The surface covered on ubiquitin-fold modifier 1 from Giardia combines a loop rich in aromatic rings, the strands beside it, and a second loop of small residues. An antibody Fv lies across it, both chains meeting the aromatic loop and the heavy chain reaching the other.

The target sequence: MISQTIPVSDELKEAYLAQKRMIQVKIYKGFDPFYTYHVFNIPEASSTEKVIRLAARAFEIPQLEAVLINSTGDAIVPCQTILDTCRRFGTTLTVAHLKPIIPVVENYEVQAA

The starting antibody: VH: QVQLQESGPGLVKPSETLSLTCTVSGFSLINSGVHWVRQAPGKGLEWLGVIFYNGNTYYNTPFTSRLTISVDTSKNQFSLKLSSVTAADTAVYYCARQVPADIDHWGQGTLVTVSS VL: EIVLTQSPDFQSVTPKEKVTITCRASQSVSDRLHWYQQKPDQSPKLLIKHASELASGIPSRFSGSGSGTDFTLTINSLEAEDAATYYCQQSSSLPLTFGQGTKLEIK

Backbone model:
């Protein structure tokens, strides 16, 4: 009788350790004259989609309509993990709602989109 | 290379409409905005408003009745119209580009004189 | 409207000295306070954003501090090229407003 244990691959070990390591990401709200931002401390293995949803919630942007852009305003295609996204585009990112918020009465009243 | 250039008439008569254009080149304007700021001779800076490429627009309160800021995305041009001008509107007018993290570029400014 | 009051209005300083400029807001702006430099006959240039973050390309001799209503711009070891007018600006609420400016001259 032969008992076998399945070895944990180096990729699986690194993924587990990356889940424990945190990355700090500064995320600006797009189209915002106030330079609104949040700093997120999240596991570096988190999906970029999860980070976009967290930022969208913080900025009161509809989560399914939120998109990621870089710090100079260009649309970007995010990587699967937030670590890889930050390696490619830096740790300062922007989440935007591309549909404008159009005030119906003076600038002091903002109608939610 | 990002550049902003204000253009328009240097002299406007009282009660008429001041019209300015800010042309931005050398970079994608998607997800950016343009602020309009003015400075009367020897005075400080006064924020007029901002428009973002997606159409989001915000005005300084005293100007809401006579100021219109717009964008023509096909020409990368931002426009300002200020109606019913008086001598108090004499100033250097700046456009300045906002990207999400900061205002990274200012135009050189254009002097508009309101004189009869 | 949030009024920003800078102090001093004018200062003449010797190169290599430390310079401090203050900005007081009429109500809390949290960290939504930014600093601009404007040299004679030039456009404003962003120095400090969000009270203390140095803007890209700005020398490390510039720094900012403060939160709420009281803010400070500091220039360590002033250089001749720093002769300019300095403005604080808040982005906490509309309308966005600037301080009245502080003019620095180099002796």
């Amino acid at each position: 009788m032969i008992s076998q244990t399945i070895p944990v691959s180096d990729e699986l070990k690194e993924a587990y350790l990356a889940q424990k390591r945190m990355i700090q990401v500064k995320i600006y709200k797009g189209f915002d004259p106030f330079y609104t931002y949040h700093v997120f401390n999240i596991p570096e293995a988190s999906s970029t989609e999860k980070v976009i949803r967290l930022a969208a919630r913080a900025f009161e942007i509809p989560q399914l309509e939120a998109v990621l852009i870089n710090s100079t305003g260009d649309a970007i295609v995010p990587c699967q993990t937030i670590l890889d996204t930050c390696r490619r585009f830096g740790t300062t990112l922007t989440v935007a709602h591309l549909k404008p918020i159009i005030p119906v009465v003076e600038n002091y009243e903002v109608q939610a989109a | 290379q990002v550049q902003l250039q204000e253009s328009g008439p240097g002299l406007v008569k009282p009660s008429e409409t001041l019209s300015l254009t800010c042309t931005v080149s050398g970079f994608s304007l998607i997800n950016s905005g343009v602020h309009w700021v003015r400075q009367a001779p020897g005075k400080g800076l006064e924020w007029l408003g901002v428009i973002f490429y997606n159409g989001n627009t915000y005005y300084n309160t005293p100007f809401t009745s006579r100021l219109t800021i717009s964008v023509d995305t096909s020409k990368n041009q931002f426009s300002l119209k200020l109606s019913s001008v008086t001598a108090a509107d004499t100033a250097v007018y700046y456009c300045a580009r906002q990207v999400p993290a900061d205002i990274d570029h200012w135009g050189q400014g254009t002097l508009v004189t309101v004189s009869s | 409207e949030i009024v920003l009051t800078q102090s001093p209005d004018f200062q003449s300083v010797t190169p290599k000295e430390k310079v401090t400029i203050t900005c007081r807001a009429s109500q809390s702006v949290s960290d939504r306070l930014h600093w601009y430099q404007q040299k004679p006959d030039q456009s404003p240039k962003l120095l400090i954003k969000h009270a203390s973050e140095l803007a890209s390309g700005i020398p490390s001799r510039f720094s900012g501090s403060g939160s709420g209503t009281d803010f400070t711009l500091t220039i360590n070891s002033l250089e001749a090229e720093d002769a300019a007018t300095y403005y604080c600006q808040q982005s906490s609420s509309l309308p966005l407003t600037f301080g009245q400016g502080t003019k620095l001259e180099i002796k």

All structures and effects on binding here are computed, not measured. Numbering runs sequentially along each chain and follows no antibody convention.

Once heavy-chain Phe52→His and light-chain Ser93→Val are made, the predicted interaction with the target is undermined. The original phenylalanine rests against target Phe31, Asp32 and Pro33, while the serine only grazes target Phe34. A smaller, more polar ring may suit that patch less well, but this candidate cannot be placed reliably and neither substitution is isolated. The starting antibody remains the working design.

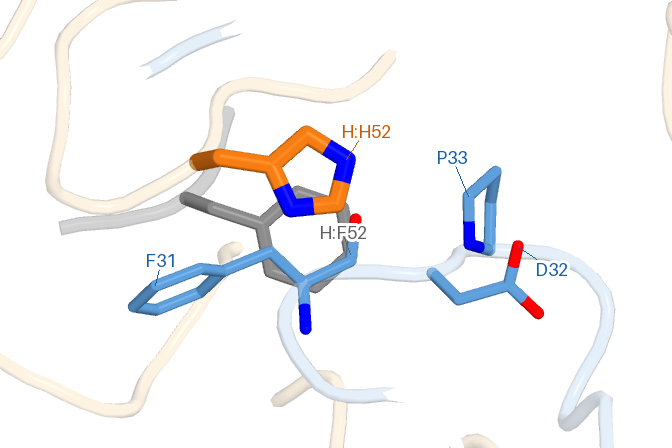
Heavy-chain Phe52→His is laid onto the earlier pose, with the old side chain gray, the new one orange, and target Phe31, Asp32 and Pro33 blue. In every panel, a dashed line is a polar contact in that particular model; the text counts only contacts that most of the models share.

For heavy-chain Phe52→Tyr with light-chain Asp31→Gln, the prediction is a neutral change. Tyrosine keeps the phenylalanine's partners, as its similar ring would suggest. The pose shifts, and the light chain loses hydrogen bonds from position 31 to target Tyr37 and from His50 to the backbone of target Tyr35. A new contact between light-chain Leu94 and target Pro33 may compensate. Neither substitution is kept.

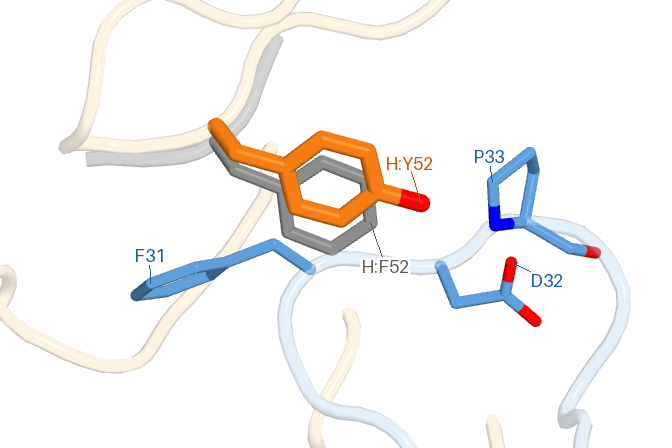
Heavy-chain Phe52→Tyr appears beside target Phe31, Asp32 and Pro33, with the old binder laid onto the new pose.

The candidate with heavy-chain Gly55→Leu and light-chain Ser93→Asn is expected to bind about as well as the working design. Heavy-chain position 55 finds no lasting partner in either form, and the asparagine merely brushes target Phe34, Val110 and Gln111. Both sites appear peripheral, and the working design stands.

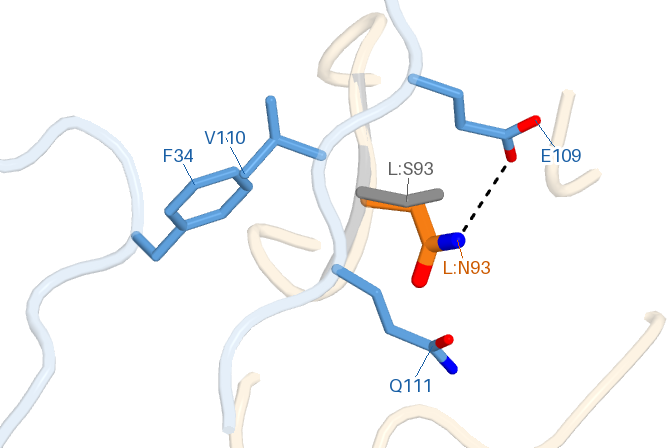
Light-chain Ser93→Asn is shown with target Phe34, Glu109, Val110 and Gln111.

With heavy-chain Leu29→Gly and light-chain Leu94→Arg in place, the modelled interaction is strengthened. Arginine retains leucine's contact with target Phe34, plausibly through its hydrocarbon stem. The glycine lightly touches target Thr72, Gly73 and Asp74, where its predecessor had no stable contact. Heavy-chain Asn31 gains a backbone-to-backbone hydrogen bond with target Gly73, and heavy-chain Val50 meets target Pro33. Glycine may let its loop settle closer, though the credit cannot be divided. Both substitutions enter the working design.

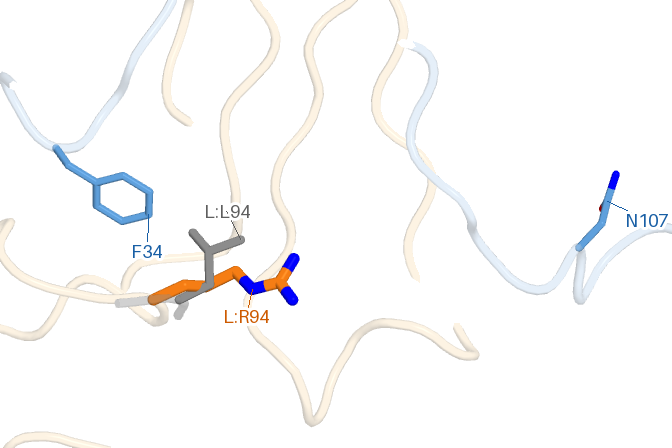
Light-chain Leu94→Arg is shown with target Phe34 and Asn107.

Light-chain Asp31→Ile and Arg32→Tyr amount to a large predicted setback. Isoleucine still lies against target Tyr37 but cannot reproduce the aspartate's hydrogen bond. Tyrosine settles on target Thr36, where arginine skimmed the stretch from Phe34 to Tyr37. Although contacts form elsewhere, light-chain His50 loses its packing against target Tyr35, as does heavy-chain Pro100 against target Gly73. The missing hydrogen bond is an incomplete explanation, since the neutral Asp31→Gln candidate also lacks it. The pair is dropped.

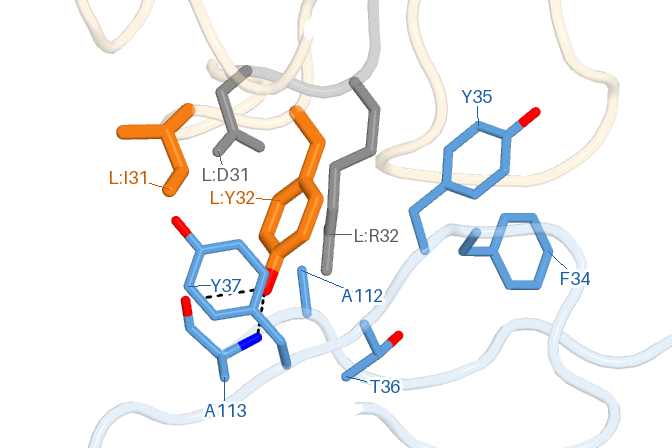
Light-chain Arg32→Tyr and Asp31→Ile are shown with target Phe34, Tyr35, Thr36 and Tyr37.

The candidate carrying heavy-chain Ile30→Leu, Val99→Gly and Ala101→Pro is predicted to bind worse. Leucine keeps the backbone hydrogen bond to target Gly73 while exchanging target Ala75 for Leu98. Glycine gives up valine's faint contacts with target Tyr35, Ser71 and Thr72, and proline stays on target Tyr28. Heavy-chain Asn31 and Gln98 lose packing against target Gly73 and Tyr35, respectively, which may outweigh other gains around that tyrosine. None is retained.

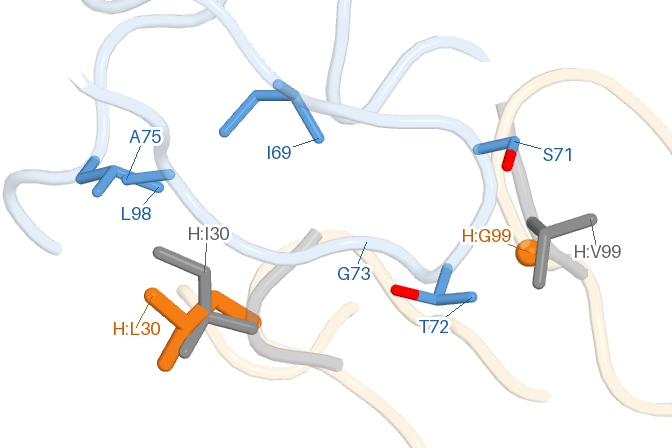
Heavy-chain Ile30→Leu and Val99→Gly appear among target Ile69, Ser71, Thr72, Gly73, Ala75 and Leu98.

Once heavy-chain Asp102→Gly and light-chain Arg32→Tyr are made, the computed interaction grows stronger. This time, with light-chain Asp31 intact, the tyrosine lies along target Tyr35, Thr36 and Tyr37 and hydrogen-bonds to the backbone of the last. A broad ring with a polar tip seems well matched to this aromatic stretch. The glycine, like the aspartate, only grazes target Tyr35, which gains a hydrogen bond with light-chain Gln89. Heavy-chain Asn31 loses hydrogen bonds to the target backbone, apparently an affordable cost. Either substitution may contribute, and both are carried forward.

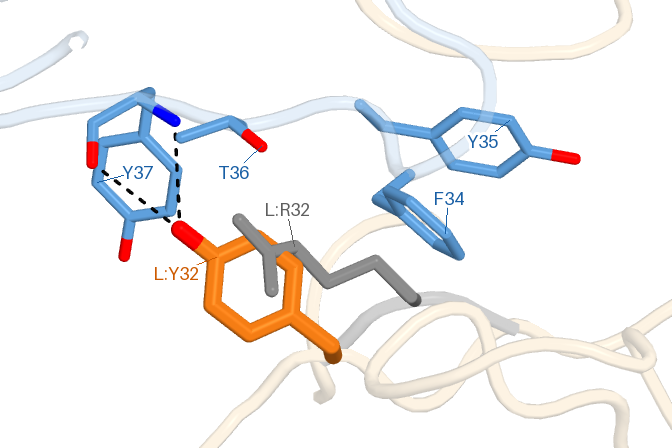
Light-chain Arg32→Tyr is shown beside target Phe34, Tyr35, Thr36 and Tyr37.

For heavy-chain Phe52→Gly with light-chain Leu96→Met, the computed result is a severe setback. Glycine removes the ring that covers target Phe31, Asp32 and Pro33, while a more flexible methionine replaces the leucine against target Phe34. Lost nonpolar contact is a likely cause, but no trustworthy pose emerges to show it. The working design is unchanged.

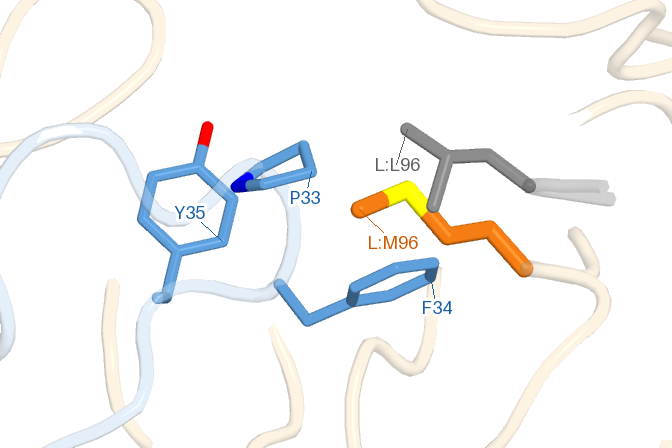
Light-chain Leu96→Met is shown with target Pro33, Phe34 and Tyr35.

The candidate combining heavy-chain Gly29→Tyr and Gly55→Tyr with light-chain Gln89→Phe is expected to bind far worse. The first tyrosine leans on target Thr72, and the second just reaches target Pro103. Phenylalanine contacts target Tyr35 but cannot supply glutamine's hydrogen bond. That loss, or the strain of fitting the added rings, may be responsible. All are discarded.

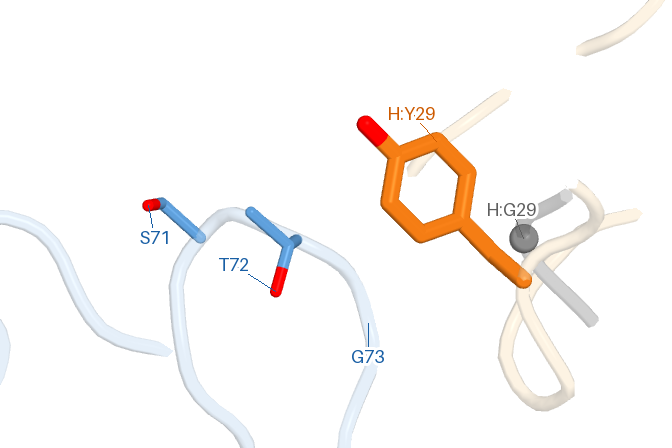
Heavy-chain Gly29→Tyr appears beside target Ser71, Thr72 and Gly73.

With heavy-chain Tyr59→His and Ala101→Val in place, the predicted interaction is weakened. Histidine makes only a glancing contact with target Gln111, and valine keeps alanine's place on target Tyr28. Hydrogen bonds appear at heavy-chain Ile30 and Asn31, but the one between light-chain Gln89 and target Tyr35 disappears. The branched valine may disturb a close fit, though it is not tested alone. Neither substitution is adopted.

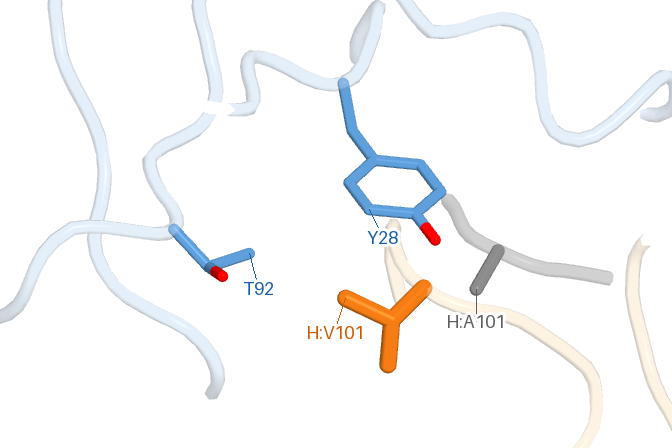
Heavy-chain Ala101→Val is shown with target Tyr28 and Thr92.

Heavy-chain Ile30→Ser and Pro100→Gly, together with light-chain Tyr32→Arg, add up to a major predicted setback. In the working design, the isoleucine covers target Thr72 and Gly73, the proline meets target Tyr28 and Thr94, and the tyrosine spans target Tyr35 to Tyr37. The candidate probably loosens all these regions at once, but its placement is too uncertain to describe new contacts. It is set aside.

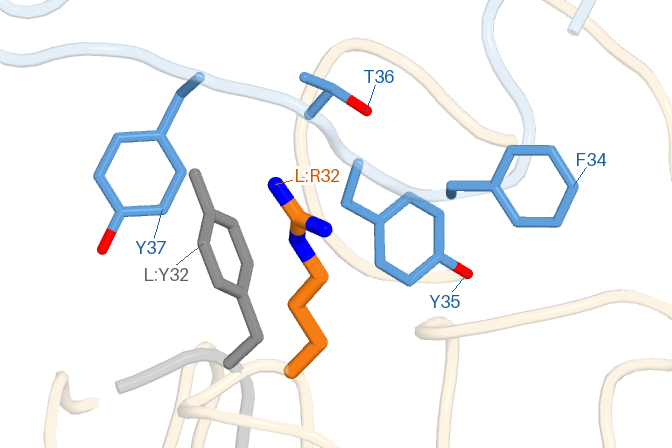
Light-chain Tyr32→Arg is shown with target Phe34, Tyr35, Thr36 and Tyr37.

The candidate with heavy-chain Ser28→Gln and Gln98→Asn is modelled to bind far worse. Position 28 loses only a faint touch on target Thr72. At position 98, glutamine hydrogen-bonds to the backbone of target Asp32 and rests on target Tyr35, whereas asparagine, a methylene shorter, scarcely reaches either. Hydrogen bonds from heavy-chain Asn56 and light-chain Gln89 also vanish, though others form. Insufficient reach is a plausible cause, and the working design stays.

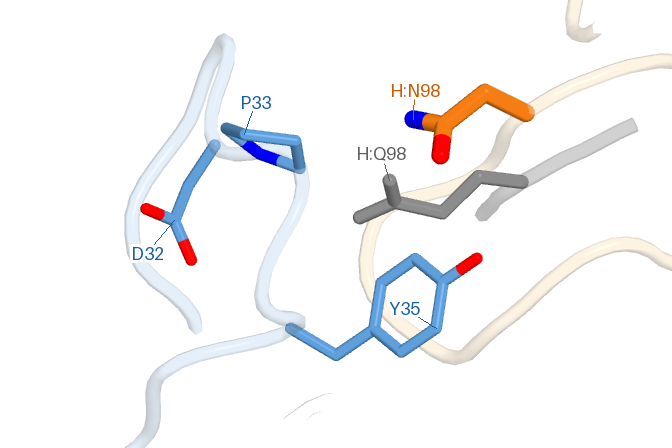
Heavy-chain Gln98→Asn appears with target Asp32, Pro33 and Tyr35.

Once heavy-chain Gly29→Met, Thr57→Ala and Gly102→Thr are made, the computed interaction is greatly undermined. Methionine finds no lasting partner, alanine forfeits the contact with target Tyr108, and the new threonine only brushes target Tyr35. The pose moves, separating heavy-chain Pro100 from target Tyr28 and breaking the bond between light-chain Gln89 and target Tyr35. Replacing the glycines may alter loop shape, but the effects cannot be separated. Nothing is carried forward.

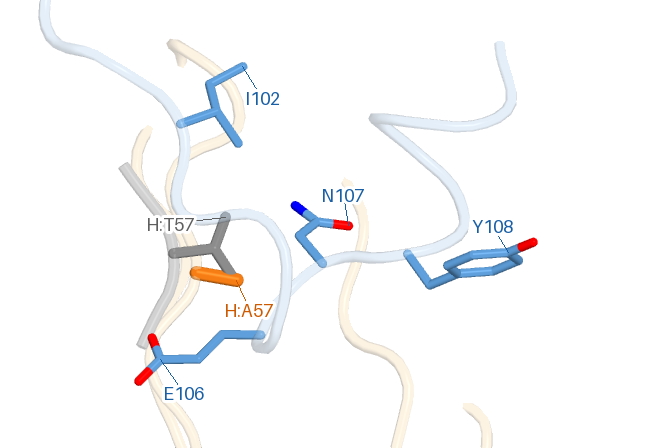
Heavy-chain Thr57→Ala is shown with target Ile102, Glu106, Asn107 and Tyr108.

For heavy-chain Ala101→Pro with light-chain Tyr32→Arg, the prediction is a setback. Proline keeps target Tyr28 and adds Tyr35. Arginine hydrogen-bonds to the backbone of target Phe34 but surrenders the tyrosine's broad contact and its bond to target Tyr37. Light-chain Gln89 and Ser91 lose hydrogen bonds too, and gains at heavy-chain Ile30 and Asn31 apparently fall short of compensating. The working design is retained.

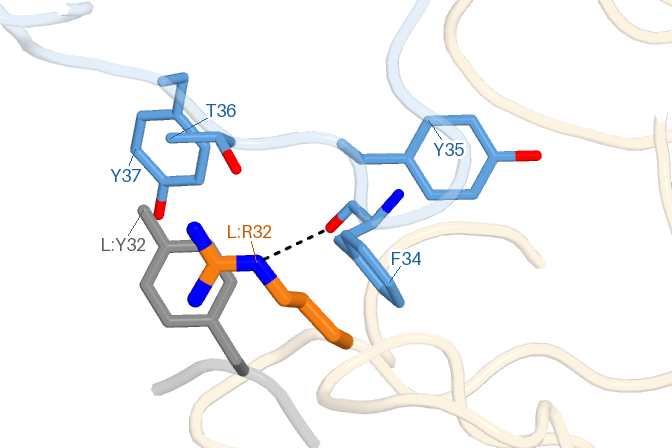
Light-chain Tyr32→Arg appears alongside target Phe34, Tyr35, Thr36 and Tyr37.

The candidate bearing heavy-chain Val34→Ile, Gly55→Ala and Val99→Leu is predicted to bind better. Neither the isoleucine nor the alanine holds a steady contact, but leucine reaches target Thr72 and Gly73, which the shorter valine does not reliably engage. Heavy-chain Ile30 gains contacts with target Ile69 and Ala75 and a backbone hydrogen bond with Gly73, while heavy-chain Asn56 loses its bond to target Phe31. Leucine's reach is the most direct explanation, although its companions could act indirectly. All three are kept.

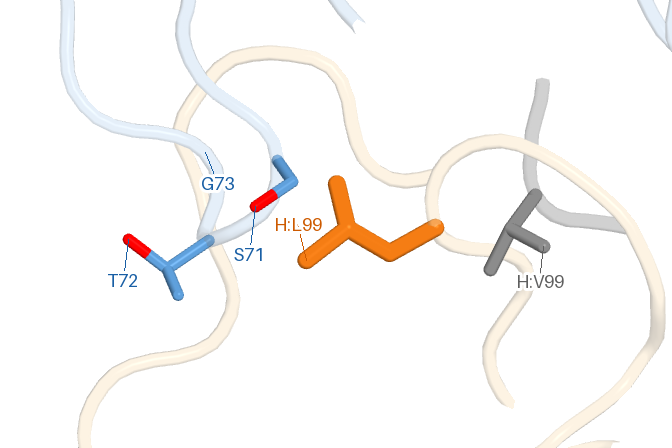
Heavy-chain Val99→Leu is shown beside target Ser71, Thr72 and Gly73.

This candidate is the best overall, with a confidently modelled interface and far better predicted binding than the starting antibody. It carries heavy-chain Leu29→Gly, Val34→Ile, Gly55→Ala, Val99→Leu and Asp102→Gly, with light-chain Arg32→Tyr and Leu94→Arg.

Its sequence: VH: QVQLQESGPGLVKPSETLSLTCTVSGFSGINSGIHWVRQAPGKGLEWLGVIFYNANTYYNTPFTSRLTISVDTSKNQFSLKLSSVTAADTAVYYCARQLPAGIDHWGQGTLVTVSS VL: EIVLTQSPDFQSVTPKEKVTITCRASQSVSDYLHWYQQKPDQSPKLLIKHASELASGIPSRFSGSGSGTDFTLTINSLEAEDAATYYCQQSSSRPLTFGQGTKLEIK

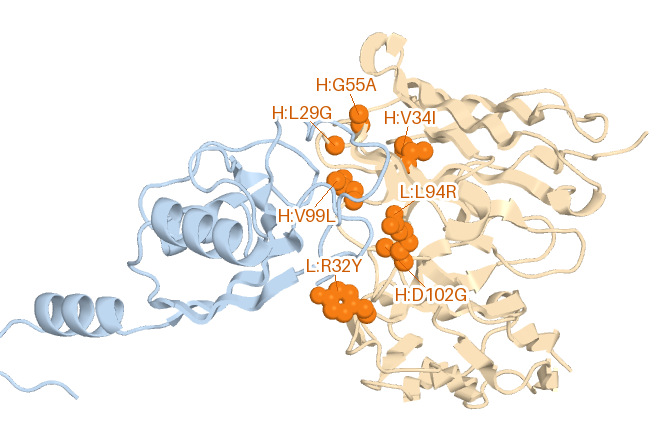
The final complex shows the target in pale blue and the binder in pale orange, with side chains that differ from the start as orange spheres.

The predictions favor a binder that surrounds the target's aromatic residues with close packing and well-placed hydrogen bonds. On the light chain, this means Tyr32 and His50 against target Tyr35 and Tyr37, with Asp31 and Gln89 as polar partners. Light-chain Ser91, Arg94 and Leu96 gather around target Phe34, and light-chain Glu53 forms a salt bridge with target Lys26. On the heavy chain, they favor a phenylalanine-like ring at position 52, the full length of glutamine at 98, and compact Pro100 and Ala101 against target Tyr28. The loop around target Gly73 appears best served by aliphatic heavy-chain Ile30 and Leu99.

Candidates fare worse in the predictions when they shrink heavy-chain Phe52 or Gln98, enlarge heavy-chain Ala101, replace the glycines at heavy-chain 29 and 102, restore arginine at light-chain 32, or make light-chain 31 or 89 nonpolar. Each of these substitutions comes with others, so the cautions apply most firmly to the combinations tried.